# Antibody variants against a Campylobacter coli WG repeat-containing protein

Target, the WG repeat-containing protein: MARVELDGKIGFIDKSGEFAIKPEFDYVWDFREGLARVELDGKIGFIDKSGKIIAKPEFDDISYFSEGLAKVWLNGKIGFIDKSGKIIAKPEFDKV

Starting antibody Fv, numbered sequentially along each chain: VH: QITLKESGPTLVKPTQTLTLTCSFSGFSLNNEDIAVGWIRQPPGKALEWLALIEYQDFTRHTTSLKTRLTISKDTSKNQVVLTMTNMDPVDTATYYCARLTSHEGRTSYYFDIWGQGTTVTVSS VL: ELVLTQPPSVSAAPGQKVTISCSGSSSDFASYFVSWYQQLPGTAPKLLIYDNDKRPSGIPDRFSGSKSGTSATLGITGLQTGDEADYYCGTDKGAATEYVFGGGTELTVL

A model of the two together, with the target as the first chain:
């Protein structure tokens, strides 16, 4: 896949020049373990290599995964999400 | 040991283009946790963030100066370059480059290591 | 656009405690991470606090940070004359947003 920018949005094209990931995000981080964090309108989510949204960009921040979990931040609270996008703990803790 | 050092002209005439180079050592722009940015401070005034660049060439610029600023990098030389067009006496300031980093793998940054700054005077 | 407001100046005697506030202009500030920077006279700024309340290595524990709602606070105890400096709060929300500094606070140790 090759990274492209169209109208200020980031996407990816395949070897045939077709969009593998449509240019819908303000930013896309590197793929790590098959997942990439994405930003849209100041919110963070993540996608897989096919461009499938695994977590909608609705969090204030998401950490890298460690032992299969990532921290998520929302409104100053911390929760946990797994690699499938399942909320393991709602963002309700002040500290973790 | 992590260091950053600013270099470039100390005197620029109005309307000229300023080019400043940040040369850094002890780290590389090689992952999404790291960026390099520029901040200026007019004499006796507050810090003003100008721009930053990440390793994937993503750049951000302060909105008020976006049309005047360009930031680029040369990863092979560990350098980041700021260009500011149409200089005016109000742009007289000390210009700092600094490293941005994040904690716990977050996307948000803070400036953890600063250069010593270089003073640029814009005068006819 | 987010504006961070700090008092222009604060003062206290050696050995005393001082606090410096940083107020965000929008409710979204409650979810942001705040850093504090010290600028000694004639020098570059230095990081004191990151992630609201964390100290980098080498910063003594008499410097502390806290954040509640739309306000962040830098606390300095056991004031020394070497603490006379300008103090700035700053914040960044994600990769697509701007970094913002407060207007700065001049600390005088009398």
């Amino acid at each position: 896949m090759a990274r492209v920018e169209l109208d200020g949005k980031i996407g990816f094209i395949d070897k045939s020049g077709e969009f593998a990931i449509k240019p819908e995000f303000d930013y896309v981080w590197d793929f790590r373990e098959g997942l990439a964090r994405v930003e849209l309108d100041g919110k963070i989510g993540f996608i897989d290599k096919s461009g499938k949204i695994i977590a909608k960009p609705e969090f204030d921040d998401i950490s890298y995964f460690s032992e299969g979990l990532a921290k998520v931040w929302l409104n100053g609270k911390i929760g946990f999400i797994d690699k499938s996008g399942k909320i393991i703990a709602k963002p309700e803790f002040d500290k973790v | 040991q992590i260091t950053l050092k600013e270099s470039g002209p100390t005197l620029v005439k109005p309307t000229q283009t300023l080019t400043l180079t940040c040369s850094f050592s002890g780290f590389s722009l090689n992952n999404e946790d790291i960026a390099v940015g520029w901040i200026r401070q007019p004499p006796g005034k507050a810090l003003e963030w100008l721009a930053l660049i990440e390793y994937q060439d993503f750049t951000r610029h302060t909105t008020s100066l976006k049309t005047r600023l360009t930031i680029s990098k040369d990863t092979s030389k560990n350098q980041v370059v700021l260009t500011m067009t149409n200089m005016d006496p109000v742009d007289t300031a000390t210009y700092y480059c600094a490293r941005l980093t994040s904690h716990e793998g977050r996307t948000s940054y803070y400036f953890d290591i600063w250069g010593q700054g270089t003073t640029v005077t814009v005068s006819s | 656009e987010l504006v961070l407001t700090q008092p222009p100046s604060v003062s206290a005697a050696p050995g005393q405690k001082v606090t410096i506030s940083c107020s965000g202009s929008s409710s979204d500030f409650a979810s942001y991470f705040v850093s504090w920077y010290q600028q000694l006279p004639g020098t570059a700024p230095k990081l004191l606090i990151y992630d609201n309340d964390k100290r980098p290595s080498g910063i003594p524990d008499r410097f502390s940070g806290s954040k509640s709602g739309t306000s962040a606070t830098l606390g300095i105890t056991g004031l020394q004359t070497g603490d006379e400096a300008d103090y700035y709060c700053g914040t960044d929300k994600g990769a697509a947003t701007e970094y913002v500094f407060g207007g700065g606070t001049e600390l005088t140790v009398l």

Every structure and effect here is computed, and none has been confirmed by experiment.

## Heavy-chain CDR-H3 and CDR-H1

Q: What does heavy-chain S108G do in CDR-H3?

A: Predicted binding is about the same, so the start remains the working design. Serine's backbone hydrogen-bonds to target D61, which glycine only grazes. A new salt bridge from heavy-chain R106 to that aspartate may compensate.

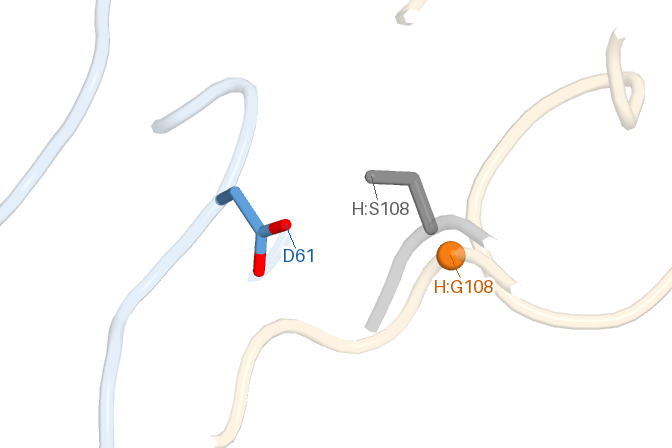
Heavy-chain S108G near target D61, with the old side chain gray, the new one orange and target residues blue. The close-ups each come from a single predicted structure, whose polar contacts are dashed; some don't hold up in repeat predictions, and the text doesn't count them.

Q: How does heavy-chain E32Y fare in CDR-H1?

A: It scores level with the working design and is set aside. Glutamate forms salt bridges with target R32 and R37, packs against W29 and Y64, and hydrogen-bonds to Y64. Tyrosine lies against target R32 and Y64 and hydrogen-bonds to R32, apparently an even trade.

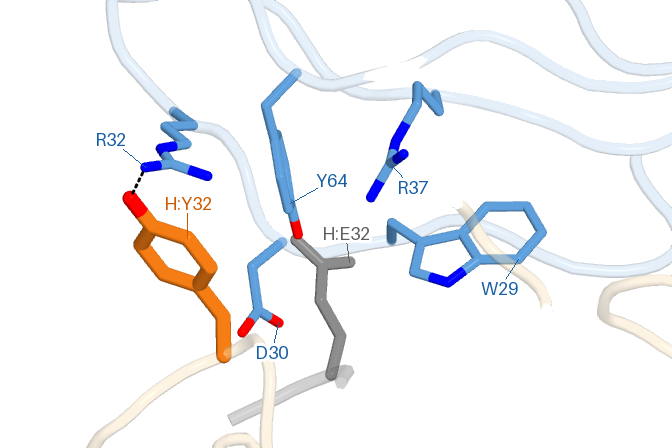
Heavy-chain E32Y among target W29, R32, R37 and Y64.

Q: What about heavy-chain E32D together with heavy-chain E104Y in CDR-H3?

A: Predicted affinity decreases. The pair shortens one acid and removes another, which formed a salt bridge with target K71. The candidate cannot be placed reliably, so neither swap can be singled out.

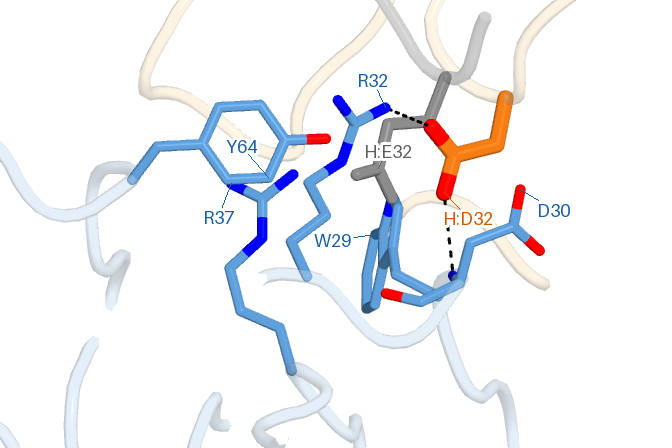
Heavy-chain E32D beside target W29, R32, R37 and Y64.

Q: Does heavy-chain R106M in CDR-H3 make a difference?

A: Predicted affinity holds steady, and arginine stays. Methionine rests against target D61 and W73 as arginine does, suggesting that the positive charge is dispensable.

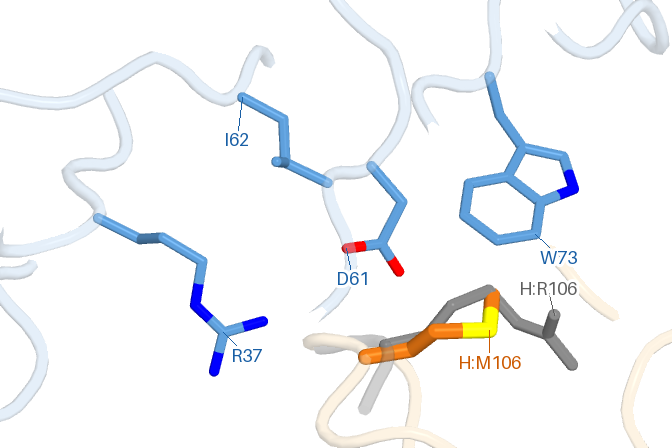
Heavy-chain R106M near target D61 and W73.

Q: And heavy-chain R106H?

A: This swap is predicted to stabilize the complex and joins the working design. Arginine lies against target D61 and W73, histidine against W73 alone. Its ring may suit the tryptophan better than a flexible chain does. Elsewhere, heavy-chain E32 gains packing with target D30, and light-chain S31 a hydrogen bond to the target G76 backbone.

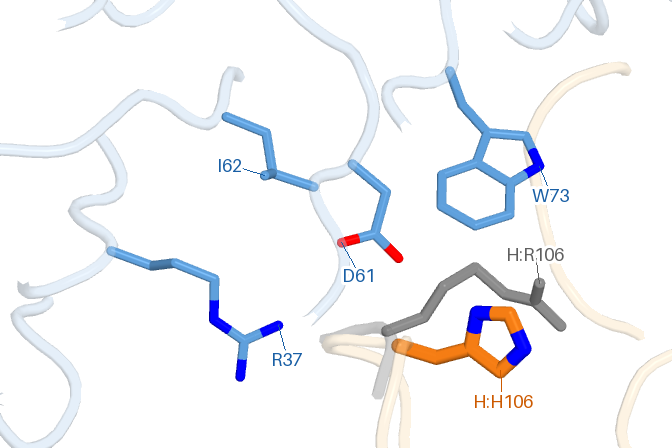
Heavy-chain R106H near target D61 and W73.

Q: Next door, what does heavy-chain S108H do?

A: Predicted binding is stronger, and the swap is kept. Serine has no consistent target contact in the working design, whereas histidine packs against target D61 and hydrogen-bonds to it, plausibly through longer reach. Other contacts shift too, with heavy-chain F58 now meeting target I10.

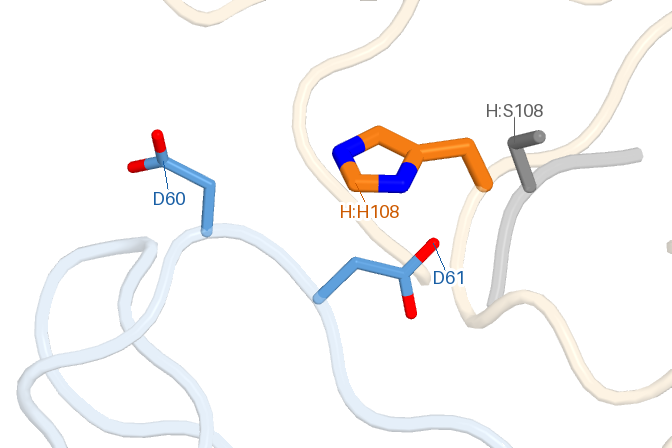
Heavy-chain S108H beside target D60 and D61.

## Heavy-chain CDR-H2

Q: What happens with heavy-chain F58L?

A: Predicted affinity decreases sharply. Phenylalanine spans target I10 and Y27, while leucine reaches only Y27, and the salt bridge from heavy-chain E54 to target R3 disappears. The broad ring seems to cover this hydrophobic patch better.

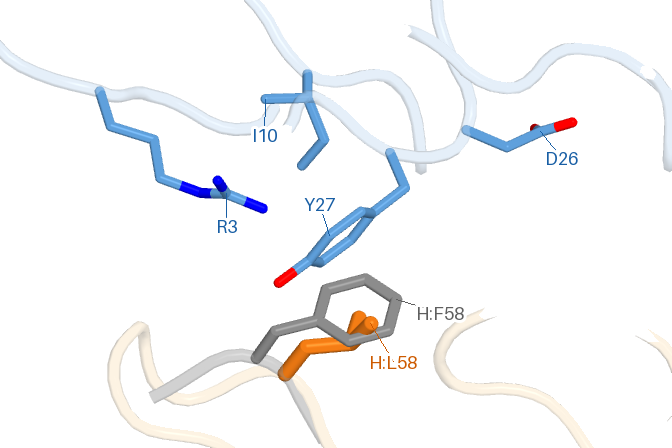
Heavy-chain F58L near target R3, I10 and Y27.

Q: How does heavy-chain Q56S compare?

A: It scores far below the working design. Glutamine leans on target R3 and hydrogen-bonds to D30. Serine, probably too short, only skims target R3 and Y27. Heavy-chain E54 again loses its salt bridge.

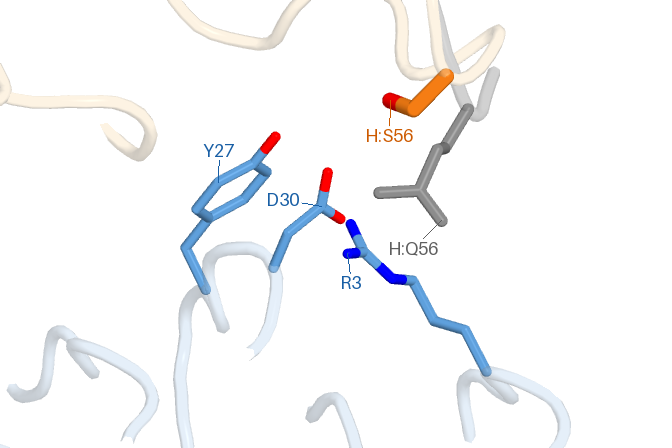
Heavy-chain Q56S among target R3, Y27 and D30.

## Heavy-chain CDR-H3 and light-chain CDR-L3

Q: What comes of combining heavy-chain G105Y and light-chain A96Y?

A: The pair is predicted to destabilize the complex severely. Both original residues make backbone hydrogen bonds, glycine to target R37 and alanine to target E39. Tyrosine might crowd either close approach, but the modelled arrangement is too uncertain to tell.

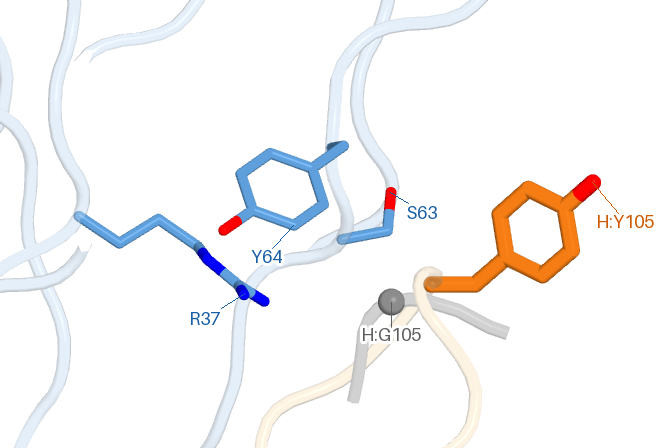
Heavy-chain G105Y near target R37, S63 and Y64.

Q: What about light-chain A95Y?

A: Predicted affinity increases, and the swap is carried forward. Both residues pack against target Y27 and W29 and bond to E39 through their backbone. Tyrosine may cover those aromatic rings more fully, though it gains no new partner and heavy-chain H108 loses its hydrogen bond to target D61.

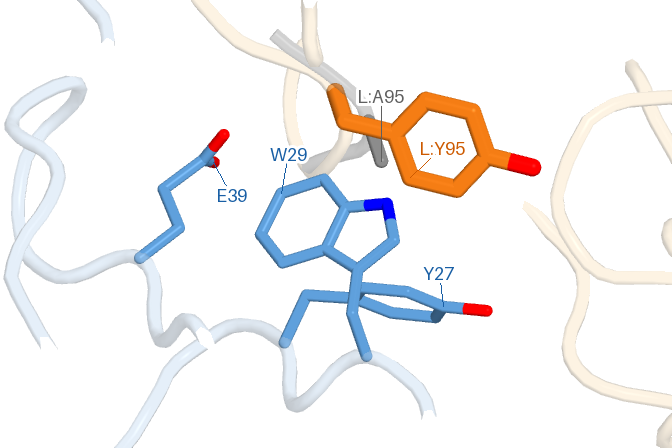
Light-chain A95Y beside target Y27, W29 and E39.

## Around target Y27, D30 and R32

Q: What does reversing a CDR-H1 charge with heavy-chain E32R do?

A: It is predicted to impair binding. Glutamate sits near the like charge of target D30, but forms a salt bridge with target R32 and contacts W29 and Y64. Arginine pairs with target D30 instead, losing the other interactions and facing the positive R32, which likely costs more than it gains.

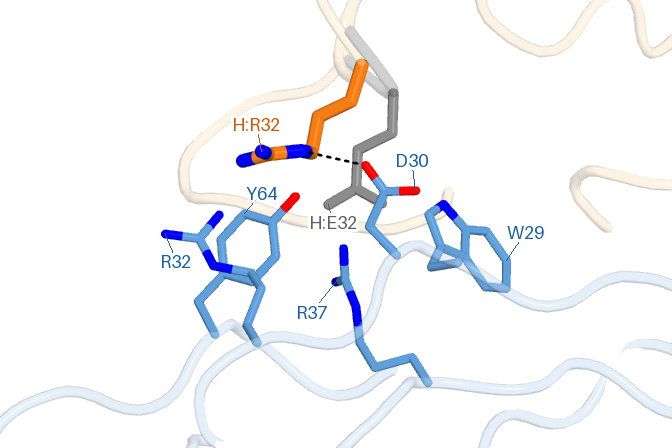
Heavy-chain E32R among target W29, D30, R32 and Y64.

Q: How does heavy-chain Y55L fare in CDR-H2?

A: Predicted binding is much weaker. Tyrosine hydrogen-bonds to target D30, while leucine finds no lasting contact. Its shorter, nonpolar side chain appears a poor match for the aspartate.

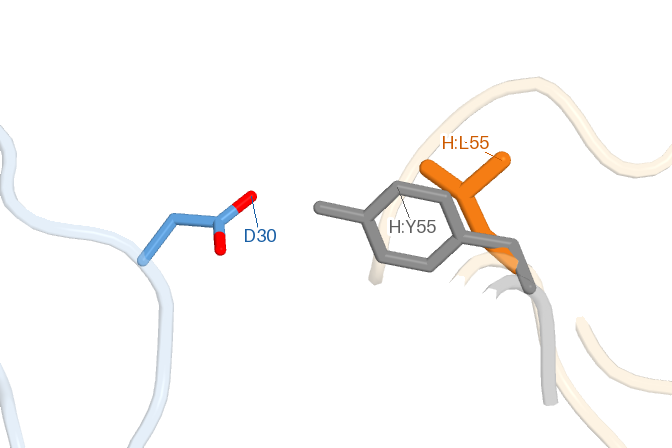
Heavy-chain Y55L beside target D30.

Q: What if heavy-chain E32I accompanies light-chain A96H in CDR-L3?

A: The candidate scores far below the working design. Isoleucine packs against target Y27, W29 and D30 but gives up glutamate's salt bridge and hydrogen bonds. Histidine, like alanine, contacts target D26 and E39. Lost polar contacts or added bulk could be responsible, and the pair leaves that open.

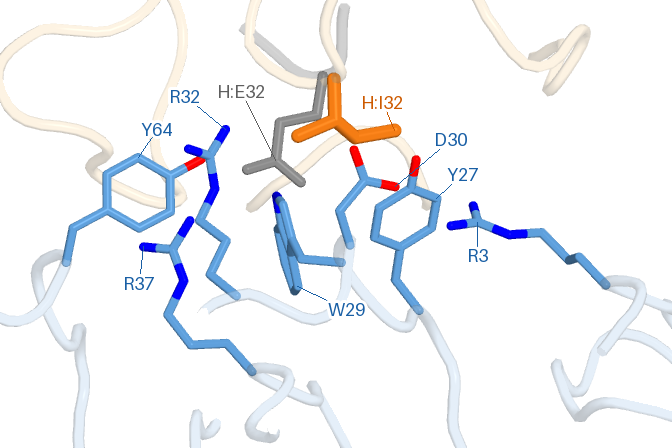
Heavy-chain E32I among target Y27, W29, D30 and R32.

Q: And heavy-chain F58R in CDR-H2?

A: Predicted affinity decreases steeply. Phenylalanine only brushes target R3, E5 and I10 in the working design, and arginine packs against target Y27, so these contacts explain little. Taken with the leucine candidate, the result suggests a preference for the aromatic ring.

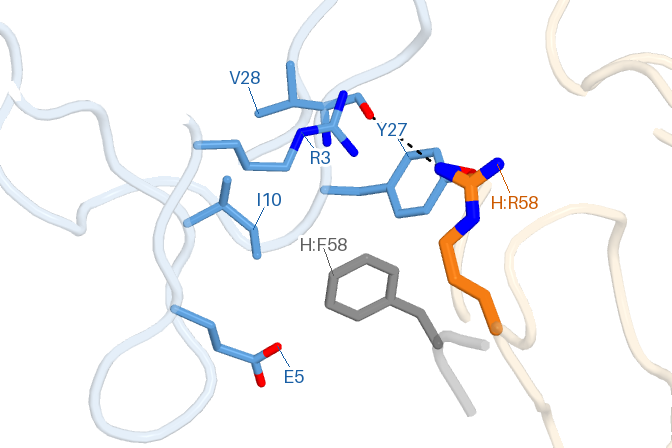
Heavy-chain F58R near target R3, E5, I10 and Y27.

Q: What do heavy-chain D33N in CDR-H1 and heavy-chain Q56L in CDR-H2 do together?

A: Predicted binding is essentially unchanged, and neither is adopted. Asparagine preserves the hydrogen bond to target Y64, and leucine the packing against target R3. Given the earlier serine result, reach may matter more than polarity at heavy-chain position 56.

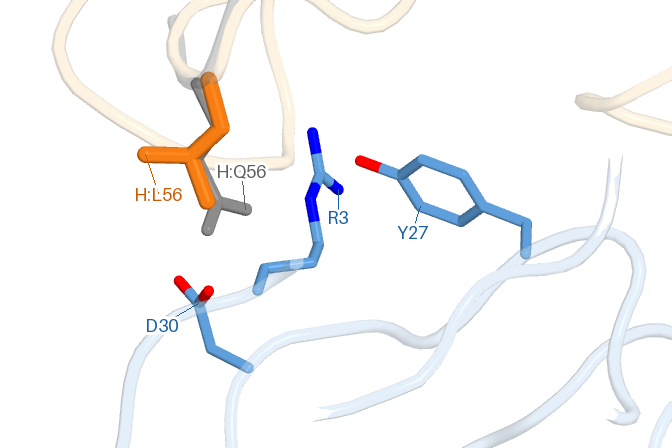
Heavy-chain Q56L among target R3, Y27 and D30.

## The first and third CDRs of both chains

Q: What follows from heavy-chain G105D plus heavy-chain H106R in CDR-H3?

A: They are predicted to impair binding greatly. Glycine's backbone bonds to target R37, while histidine contacts target D61 and W73. The candidate has no dependable placement. Arginine scored below histidine earlier, so the loss cannot be pinned on replacing glycine.

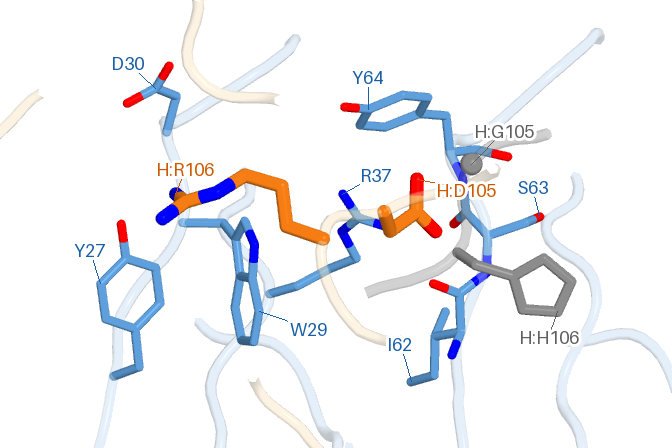
Heavy-chain G105D and H106R, laid onto the working design's pose, with target W29, R37, I62, S63 and Y64.

Q: How about light-chain S31F in CDR-L1 with light-chain T97P in CDR-L3?

A: Predicted binding is far weaker. Serine hydrogen-bonds to target D60 and N75, and threonine hardly reaches target E39. Phenylalanine lacks the hydroxyl and proline constrains the backbone, so either could hurt, but the new contacts are too uncertain to interpret.

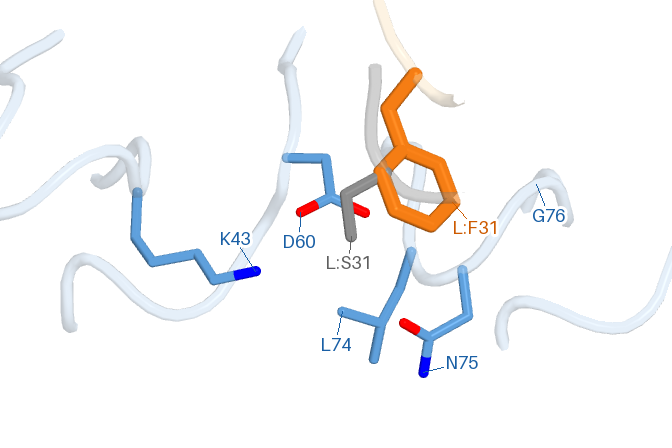
Light-chain S31F near target K43, D60 and N75.

Q: What about heavy-chain E32D with light-chain T97S?

A: The pair is predicted to improve binding, and both enter the working design. Aspartate keeps glutamate's salt bridge to target R32 and its contacts with W29 and D30, but drops the hydrogen bond to Y64. Serine, like threonine, only grazes target E39. Heavy-chain H108 regains its hydrogen bond to target D61 while losing other contacts. The cause is unclear, and neither swap earns the credit alone.

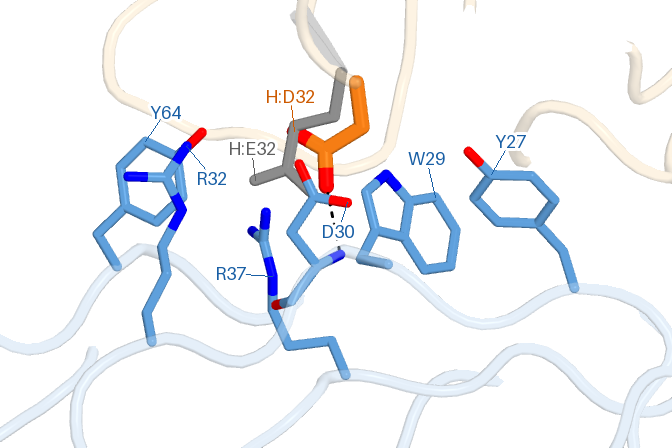
Heavy-chain E32D among target W29, D30, R32 and Y64.

## The whole interface

The best design carries heavy-chain E32D, R106H and S108H with light-chain A95Y and T97S. It scores far above the start, with a confidently predicted interface.

Its sequence: VH: QITLKESGPTLVKPTQTLTLTCSFSGFSLNNDDIAVGWIRQPPGKALEWLALIEYQDFTRHTTSLKTRLTISKDTSKNQVVLTMTNMDPVDTATYYCARLTSHEGHTHYYFDIWGQGTTVTVSS VL: ELVLTQPPSVSAAPGQKVTISCSGSSSDFASYFVSWYQQLPGTAPKLLIYDNDKRPSGIPDRFSGSKSGTSATLGITGLQTGDEADYYCGTDKGYASEYVFGGGTELTVL

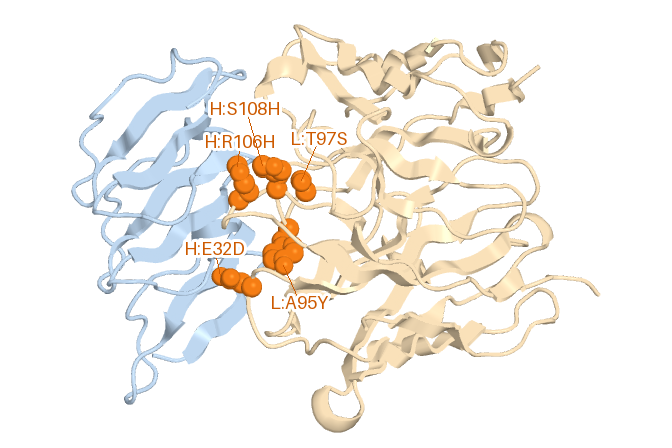
The final complex, with the target pale blue, the binder pale orange and side chains that differ from the start as orange spheres.

Around target D61 and W73, the predictions favor histidines at heavy-chain 106 and 108, which can both pack and hydrogen-bond. Between them, the unvaried heavy-chain T107 contacts target W29, R37, I44 and D61. Around target Y27, they favor aromatic rings at heavy-chain 58 and light-chain 95.

They also favor heavy-chain Y55 as a hydrogen-bond donor to target D30, and enough length at heavy-chain 56 to reach target R3. At heavy-chain 32, an acid pairs with target R32, although a hydrogen-bonding tyrosine does about as well as glutamate.

The predictions argue against arginine at heavy-chain 32 or 58, leucine at 55 or 58, and serine at 56. Larger residues at heavy-chain 105 and light-chain 31 or 96, and proline at light-chain 97, also look unfavorable, though that evidence comes only from paired swaps.